User: A glutamate on one helix of my target, the sulfurtransferase complex subunit TusB from Oceanospirillaceae, sits against a nanobody's CDR2 loop. How does the interface fit around it?

The target sequence is: MTLHTINKTPAESGALKDCLSALSEGDALILIENAVYAAMPAYAELFTRLPGSVQGYLLDADAQARGLQDLNPDFRVIDYDGFVELSCRYQKVVSWF

The starting nanobody is: QVQLVESGGGLVQAGGSLRLSCAASGRTDDIFAMGWFRQAPGKEREFVAAIFLATGKTYYADSVKGRFTISRDNAKNTVYLQMNSLKPEDTAVYYCAASDYVGKYATRAEYVDYWGQGTQVTVSS

The two are predicted to dock like this:
Amino acid sequence: MTLHTINKTPAESGALKDCLSALSEGDALILIENAVYAAMPAYAELFTRLPGSVQGYLLDADAQARGLQDLNPDFRVIDYDGFVELSCRYQKVVSWF
Amino acid sequence: QVQLVESGGGLVQAGGSLRLSCAASGRTDDIFAMGWFRQAPGKEREFVAAIFLATGKTYYADSVKGRFTISRDNAKNTVYLQMNSLKPEDTAVYYCAASDYVGKYATRAEYVDYWGQGTQVTVSS
Repeated sequence: MTLHTINKTPAESGALKDCLSALSEGDALILIENAVYAAMPAYAELFTRLPGSVQGYLLDADAQARGLQDLNPDFRVIDYDGFVELSCRYQKVVSWF
Repeated sequence: QVQLVESGGGLVQAGGSLRLSCAASGRTDDIFAMGWFRQAPGKEREFVAAIFLATGKTYYADSVKGRFTISRDNAKNTVYLQMNSLKPEDTAVYYCAASDYVGKYATRAEYVDYWGQGTQVTVSS
């Protein structure tokens, strides 16, 4: 099972789209840096087809730095210590930078 | 479902020590953090200490730093709270807490998913 890390919006690159196509049951994804914008309502459609076993996360610090509020409630907001804890739970961590 | 069972509470004189234990059973694979909250008579339940089960990262309330130590034994699905230099103001019901929500938000009661029944700690002067 893999934790997928994304740092760009769909407007910046195809990385998120490629990641979503590569997901397996039990994987997780985390949005960091500019990718936290993908949790805005305008991108909600991208995530409606996720397997139910895939949990999404986003970094609180990156969302706060960008002034984001009222994000997609399917994403769990975590801090950096939570990101490290999460990374220890997965056999692989893959970056889609 | 996860069940949490606390033990180790009791009566102790000021300056003394107690060690609390909390054993988790059931579907524990999803638990990322465990910890302790306490509630004194007439007060709101307050955070005491928490630990992430994979990394071992710990958090403490300012009122207990340097006196209390949280630790874990993942093989037994158990966390411990070593309480040293106890004061009468530490008197409370201590509740074990567990959360499937990672990050520092596991230190807030609103993100606790499972509570124990509580164990009384009484510190006499």

Expert: That is the target's Glu85, hydrogen-bonded by the binder's Ala54 and Thr55. On the same helix, CDR2 also touches Asp81, while CDR1 meets Leu86 and Arg89. CDR3 lies along the target's stretch from Arg76 to Asp79 and reaches Asp60. Numbering is sequential along each chain, with no antibody scheme. All structures and outcomes here are computed, and none has been checked by experiment. Each trial makes replacements in the binder and is compared with the incumbent, the best design so far.

User: Does I31V+F32M+Y59G reduce the binder's affinity for the target?

Expert: Yes, predicted affinity decreases, and no reliable binding arrangement emerges. In the incumbent, Ile31 and Phe32 of CDR1 make backbone hydrogen bonds to the target's Arg89, Phe32 rests on Leu86 and Arg89, and Tyr59 of CDR2 hydrogen-bonds to Asp81. Losing either aromatic side chain could matter, but the effects cannot be separated.

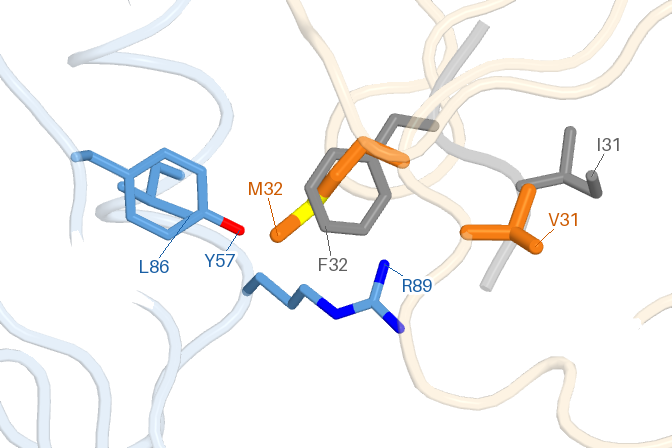
F32M and I31V near the target's Tyr57, Leu86 and Arg89, with old side chains gray, new ones orange and target residues blue. Only one of the repeated predictions is pictured each time, with dashes for its possible hydrogen bonds; the description keeps to bonds found in a majority of the models.

User: Suppose Y101D+G103R+K104Y goes into CDR3. What happens to binding?

Expert: Predicted binding stays about put, so the incumbent remains. Asp101 forms a salt bridge with the target's Arg76, but the binder's Asp100 loses its own. Arg103 adds packing on Arg76 and Ile78 while bringing two positive charges together, and Tyr104 drops the old contact with Asp79. Gains and losses may cancel.

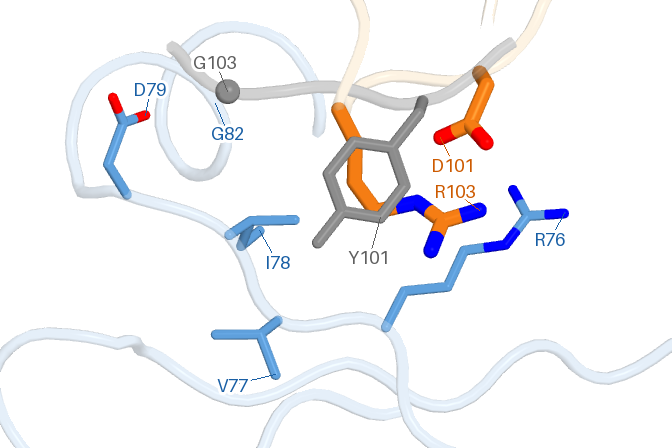
Y101D and G103R beside the target's Arg76, Ile78 and Asp79.

User: Would you expect F52L+A54F+Y105S to loosen the binder's hold?

Expert: Yes, the predicted hold loosens, with no dependable placement on the target. The incumbent's Phe52 covers the target's Asp81, Gly82 and Glu85, Ala54 sits against Arg89, and Tyr105 hydrogen-bonds to Asp60. A phenyl ring may crowd position 54, though this trial cannot single it out.

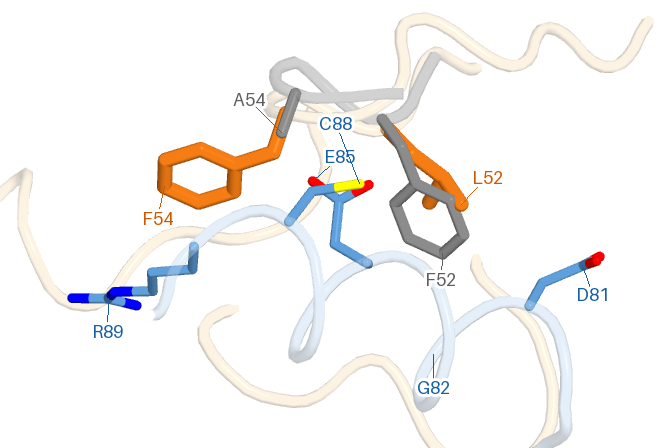
A54F and F52L by the target's Asp81, Glu85 and Arg89.

User: Is F52L alone worth synthesizing for tighter binding?

Expert: Yes, likely worth it: predicted binding improves, and it becomes the incumbent. Leucine keeps the packing on the target's Asp81 and Glu85 and gives up Gly82. The binder's Leu53 gains a backbone hydrogen bond to Glu85 and Tyr105 reaches Ile78, although Tyr101 loses its bond to Val77. A smaller hydrophobic side chain perhaps lets CDR2 settle better. The previous loss therefore seems to involve A54F or Y105S.

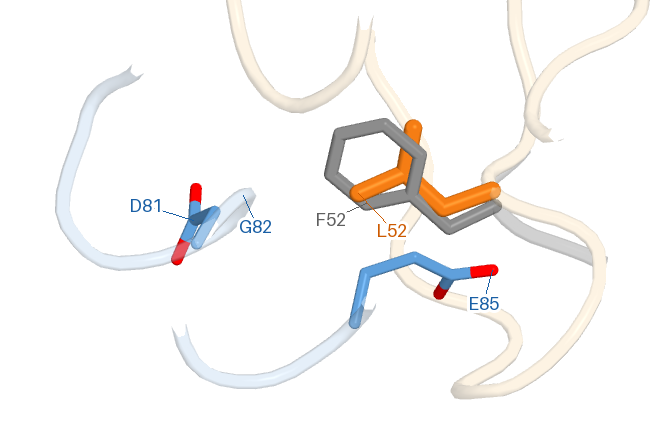
F52L against the target's Asp81, Gly82 and Glu85.

User: Does T55V+Y59H+Y105P reduce binding?

Expert: Yes, predicted binding falls sharply, and the model finds no convincing complex. Valine resembles Thr55 in shape but lacks the hydroxyl that bonds to the target's Glu85. Histidine may not reach Asp81 as Tyr59 does, and proline at 105 constrains CDR3 while removing the group bonded to Asp60. Any of these could contribute.

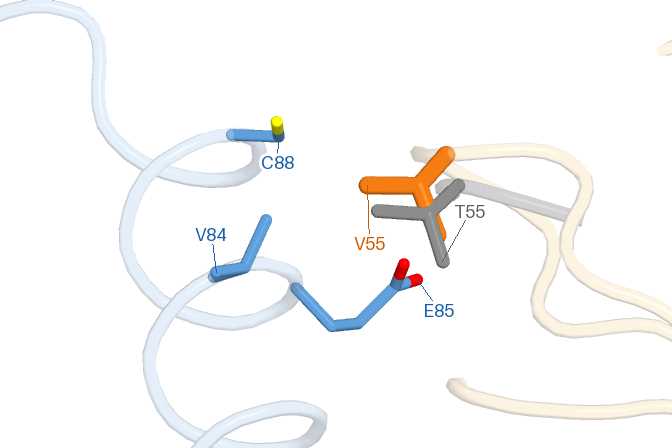
T55V near the target's Val84, Glu85 and Cys88.

User: Rate L52G+K104R+Y105R as a modification.

Expert: Very harmful, by prediction, leaving no trustworthy arrangement to inspect. Glycine removes the side chain that Leu52 lays on the target's Asp81 and Glu85. The arginines replace Lys104, beside Asp79, and Tyr105, beside Asp60. Positive charge might seem suited to those acids, but it does not rescue this combination.

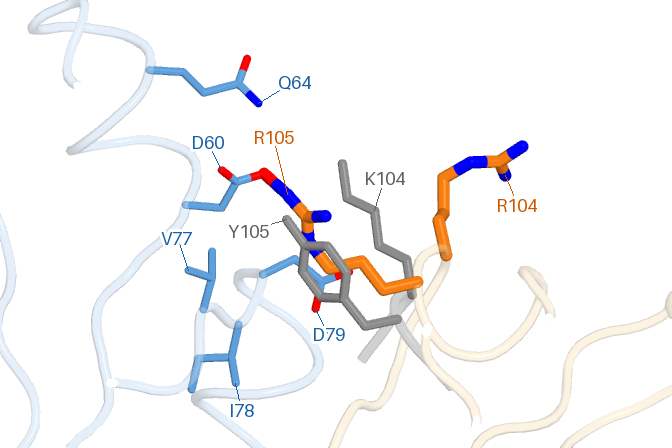
Y105R and K104R near the target's Asp60, Ile78 and Asp79.

User: Does K104R by itself reduce affinity?

Expert: No, predicted affinity seems steady, and the incumbent stays. Arginine loses lysine's packing on the target's Asp79 but keeps the backbone hydrogen bond, which needs no particular side chain. That points toward L52G or Y105R in the preceding loss.

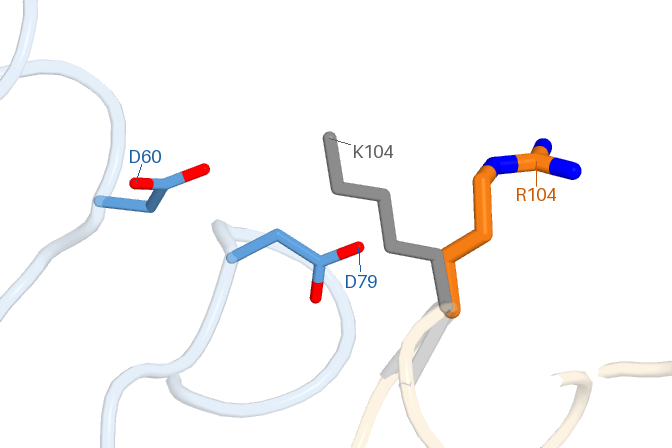
K104R with the target's Asp60 and Asp79.

User: What happens to binding with L52K+A54G+D100W?

Expert: Predicted binding decreases greatly, and the binder has no settled position. Lysine puts a charge where Leu52 packs, glycine removes Ala54's methyl group from the target's Glu85 and Arg89, and tryptophan cannot replace Asp100's salt bridge with Arg76. Their separate costs are unknown.

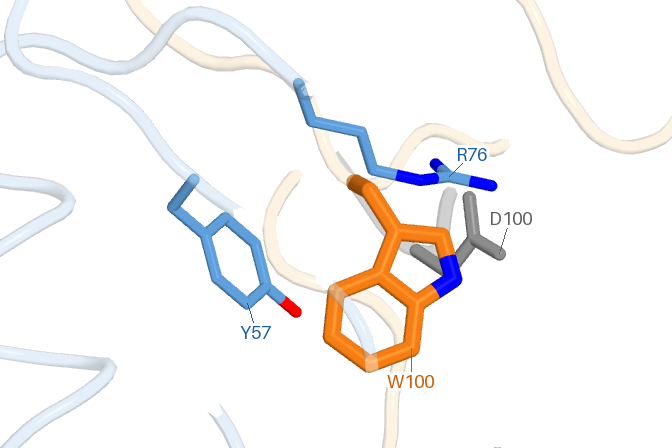
D100W beside the target's Tyr57 and Arg76.

User: Would you expect T55S to loosen the hold?

Expert: No, it is predicted to tighten it, and this variant becomes the incumbent. Serine keeps both the backbone and side-chain hydrogen bonds to the target's Glu85. Packing on Val84 and Cys88 disappears, as does the backbone bond from the binder's Phe32 to Arg89, so the contacts do not explain the gain. They do suggest that the hydroxyl is threonine's useful part here.

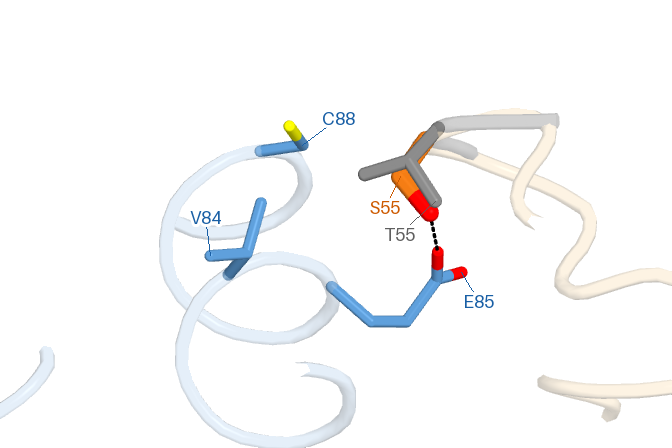
T55S by the target's Val84, Glu85 and Cys88.

User: Is L53S worth synthesizing?

Expert: No, it is predicted to bind far worse. This CDR2 position keeps its backbone hydrogen bond to the target's Glu85, but its neighbors suffer: Leu52 comes off Asp81 and Ala54 comes off Arg89. Lys104 regains packing on Asp79, evidently too little to compensate. Leucine's side chain may help shape the loop that presents those neighbors.

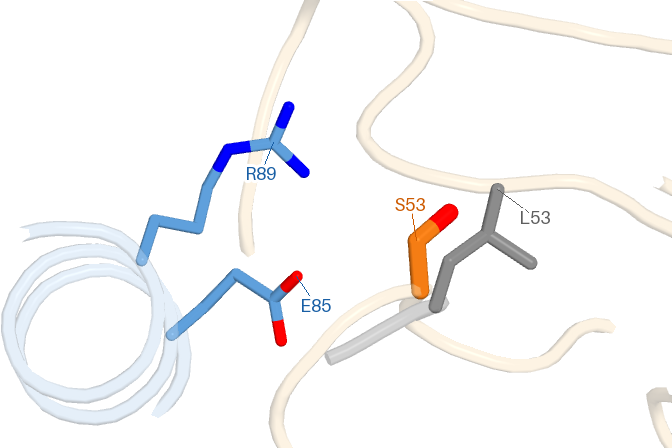
L53S near the target's Glu85 and Arg89.

User: Does F32E+A54M+S55K reduce binding?

Expert: Yes, heavily, according to the prediction, which yields no credible docking. Glutamate replaces Phe32's ring on the target's Leu86 and Arg89, methionine adds bulk where Ala54 meets Cys88 and Arg89, and lysine removes Ser55's hydroxyl from Glu85. Opposite charges on paper seem a poor substitute for close fit, though no single replacement can be blamed.

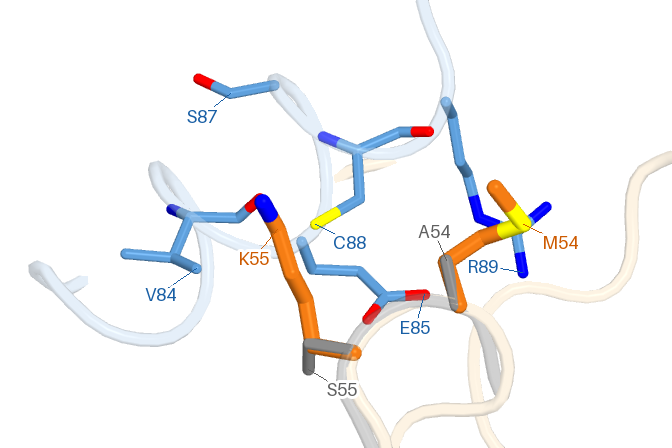
S55K and A54M laid onto the earlier design's pose, near the target's Glu85, Cys88 and Arg89.

User: How would you rate L52N?

Expert: Most likely very harmful: predicted binding drops steeply, with no well-defined complex. Asparagine is close to leucine in size but polar. Although the target's Asp81 and Glu85 are charged, their side chains also offer carbon surfaces, and position 52 apparently needs a hydrophobic group against them. That fits the earlier losses involving glycine and lysine there.

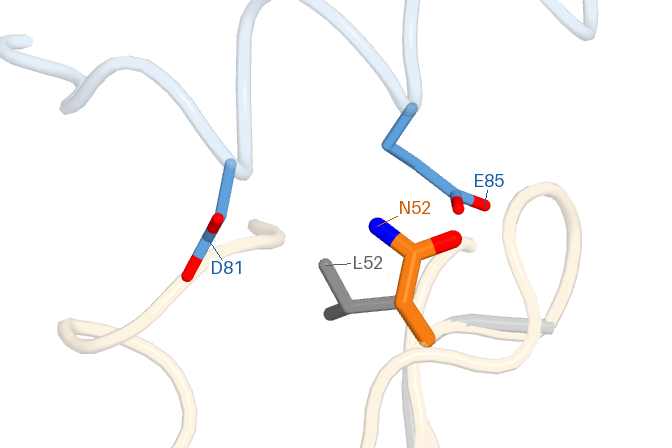
L52N laid onto the earlier design's pose, beside the target's Asp81 and Glu85.

User: Does D30G+A54S+D100E reduce affinity?

Expert: No, computed affinity is roughly steady, and the incumbent is kept. Ser54 retains alanine's contacts and adds hydrogen bonds to the target's Glu85 and Arg89. Glu100 keeps the backbone bond to Arg76 but loses the salt bridge, possibly offsetting that gain. Position 30, in CDR1, has no lasting target contact before or after.

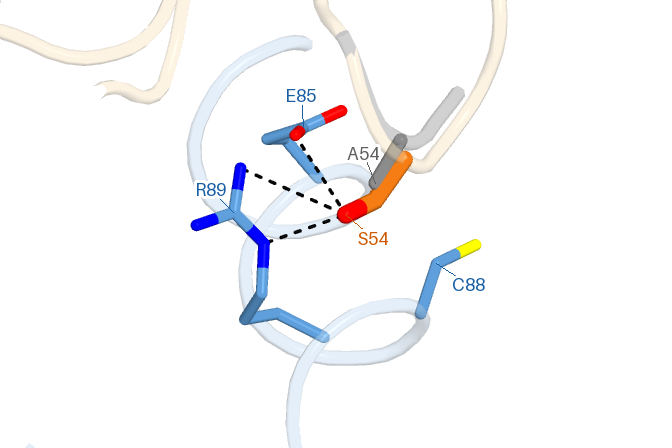
A54S among the target's Glu85, Cys88 and Arg89.

User: And if A54L+D100E+Y101G is introduced?

Expert: Predicted binding decreases by a wide margin. Leu54 still packs on the target's helix, but the binder's Ile31 loses its bond to Arg89. In CDR3, Glu100 only grazes Arg76, as does Gly101, and Tyr105 loses its bond to Asp60, although Lys104 gains a salt bridge there. Bulk at 54 or extra flexibility at 101 may shift the binder.

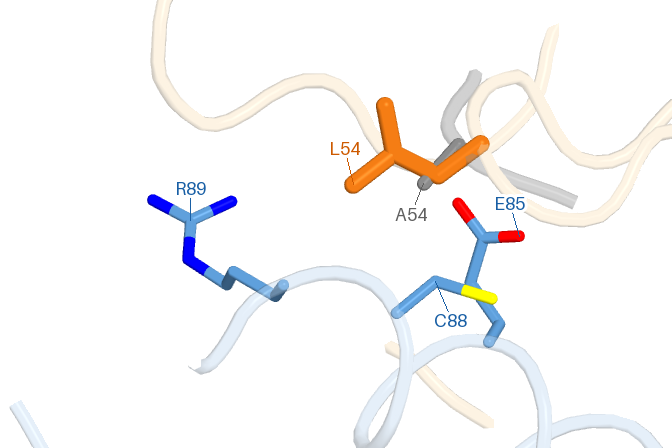
A54L among the target's Glu85, Cys88 and Arg89.

User: Would Y105A loosen the hold?

Expert: No, the modelled hold is about unchanged, and the incumbent stands. Alanine gives up tyrosine's hydrogen bond to the target's Asp60 and its packing on Val77 and Ile78, while the binder's Val102 picks up Glu85. The ring therefore looks dispensable, so its absence alone is unlikely to explain the earlier losses involving position 105.

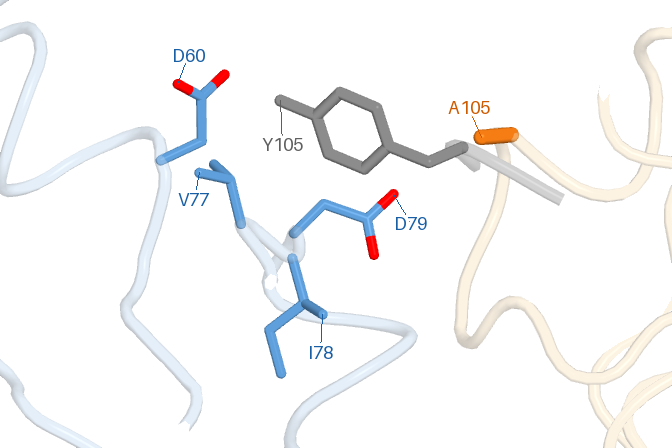
Y105A near the target's Asp60, Val77 and Ile78.

User: Is A54S+D100E+K104R worth synthesizing?

Expert: Yes, probably: predicted binding improves, making this the incumbent. Ser54 again hydrogen-bonds to the target's Glu85 and Arg89, and this time Glu100 keeps the salt bridge with Arg76. Arg104 holds the backbone bond to Asp79. Elsewhere, the binder's Asp29 gains a backbone bond to Arg89, while Tyr105 releases Asp60. Adding serine's bonds without losing the salt bridge may explain the gain, but the credit belongs to the set.

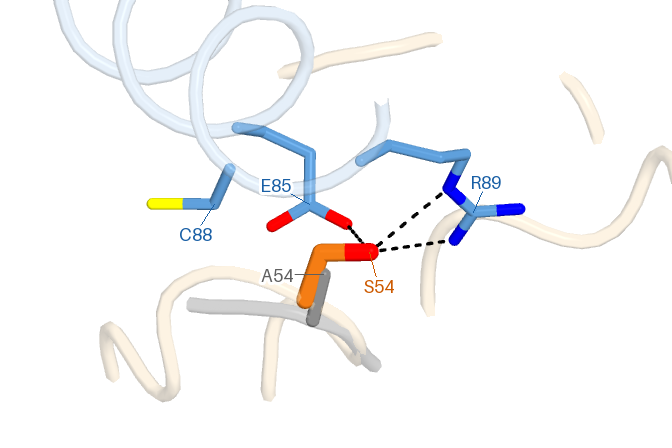
A54S with the target's Glu85, Cys88 and Arg89.

User: Does D29N+A106I+T107I reduce binding?

Expert: No, it increases predicted binding, and all three replacements carry forward. Asn29 in CDR1 keeps the backbone bond to the target's Arg89, and positions 106 and 107 in CDR3 make no consistent target contact either way. The binder's Ser55 gains packing on Val84. These contacts hardly account for the improvement, which may come from changes in loop shape.

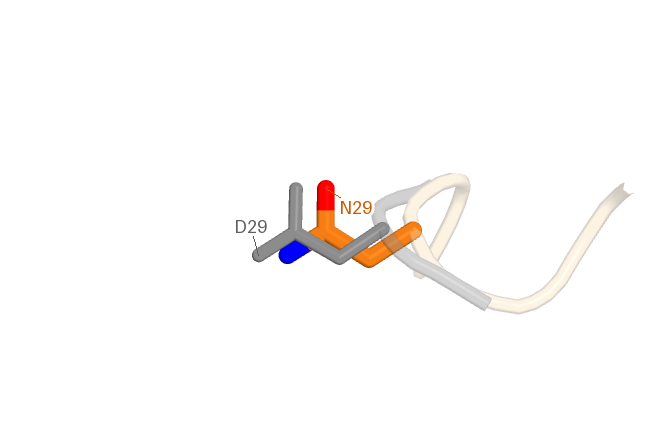
D29N, with no target residue close enough to be drawn.

User: Rate F32H+G56S+Y105R.

Expert: Strongly harmful in the prediction, with no reliable fit to the target. Histidine is more polar than Phe32, which lies on the target's Leu86 and Arg89. Serine adds a side chain where Gly56 of CDR2 just brushes Glu85, and arginine brings charge to Tyr105's place by Ile78 and Asp79. The cause is not isolated.

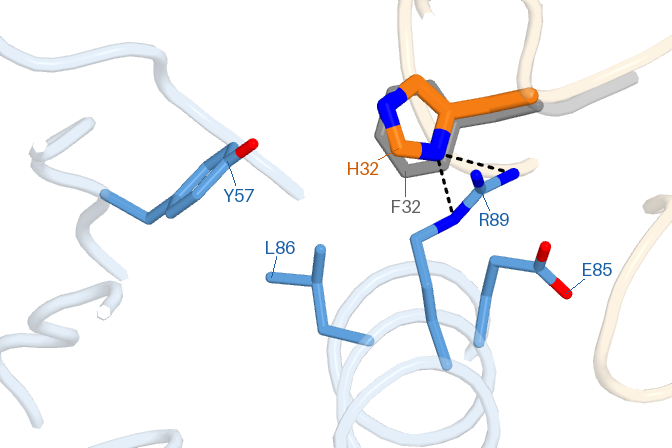
F32H near the target's Tyr57, Leu86 and Arg89.

User: Which design comes out best overall?

Expert: The one carrying D29N+F52L+A54S+T55S+D100E+K104R+A106I+T107I. It is predicted to bind far better than the start, with a confidently modelled interface.

Its sequence is: QVQLVESGGGLVQAGGSLRLSCAASGRTNDIFAMGWFRQAPGKEREFVAAILLSSGKTYYADSVKGRFTISRDNAKNTVYLQMNSLKPEDTAVYYCAASEYVGRYIIRAEYVDYWGQGTQVTVSS

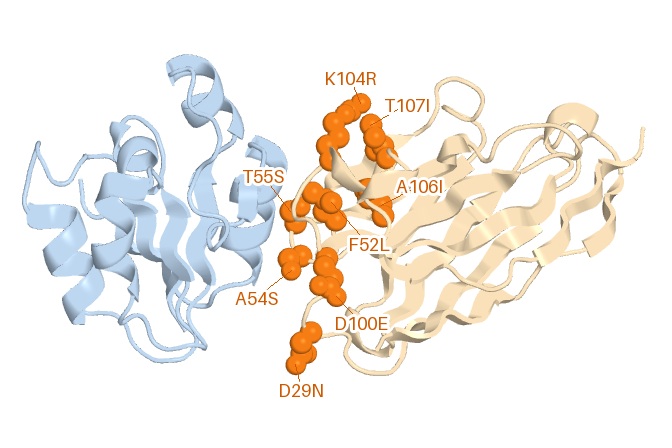
The whole final complex, with the target pale blue, the binder pale orange and side chains that differ from the start as orange spheres.

User: So what does this target want from a binder?

Expert: The predictions favor a close fit of CDR2 around the target's Glu85. That means a medium-sized hydrophobic side chain at binder position 52, leucine at 53, and small residues at 54 and 55, where serines offer hydroxyls alongside the backbone hydrogen bonds. Lys57 and Tyr59 hold the target's Asp81. In CDR1, Phe32 covers Leu86 and Arg89, while the backbone at 29 and 31 bonds to Arg89.

CDR3 appears more tolerant. Val102 packs between the target's Ile78 and the helix, though it is never varied. Position 104 accepts lysine or arginine, and 105 tolerates alanine. An acid at 100 can pair with Arg76, but that contact is not a steady part of the final interface.

The clearest things to avoid are a polar residue such as asparagine at 52 and shrinking Leu53 to serine. Bulk at 54, losing the hydroxyl at 55, replacing Phe32 or Tyr59, and arginine at 105 also accompany weaker predicted binding, but only in combinations, so those warnings are less certain.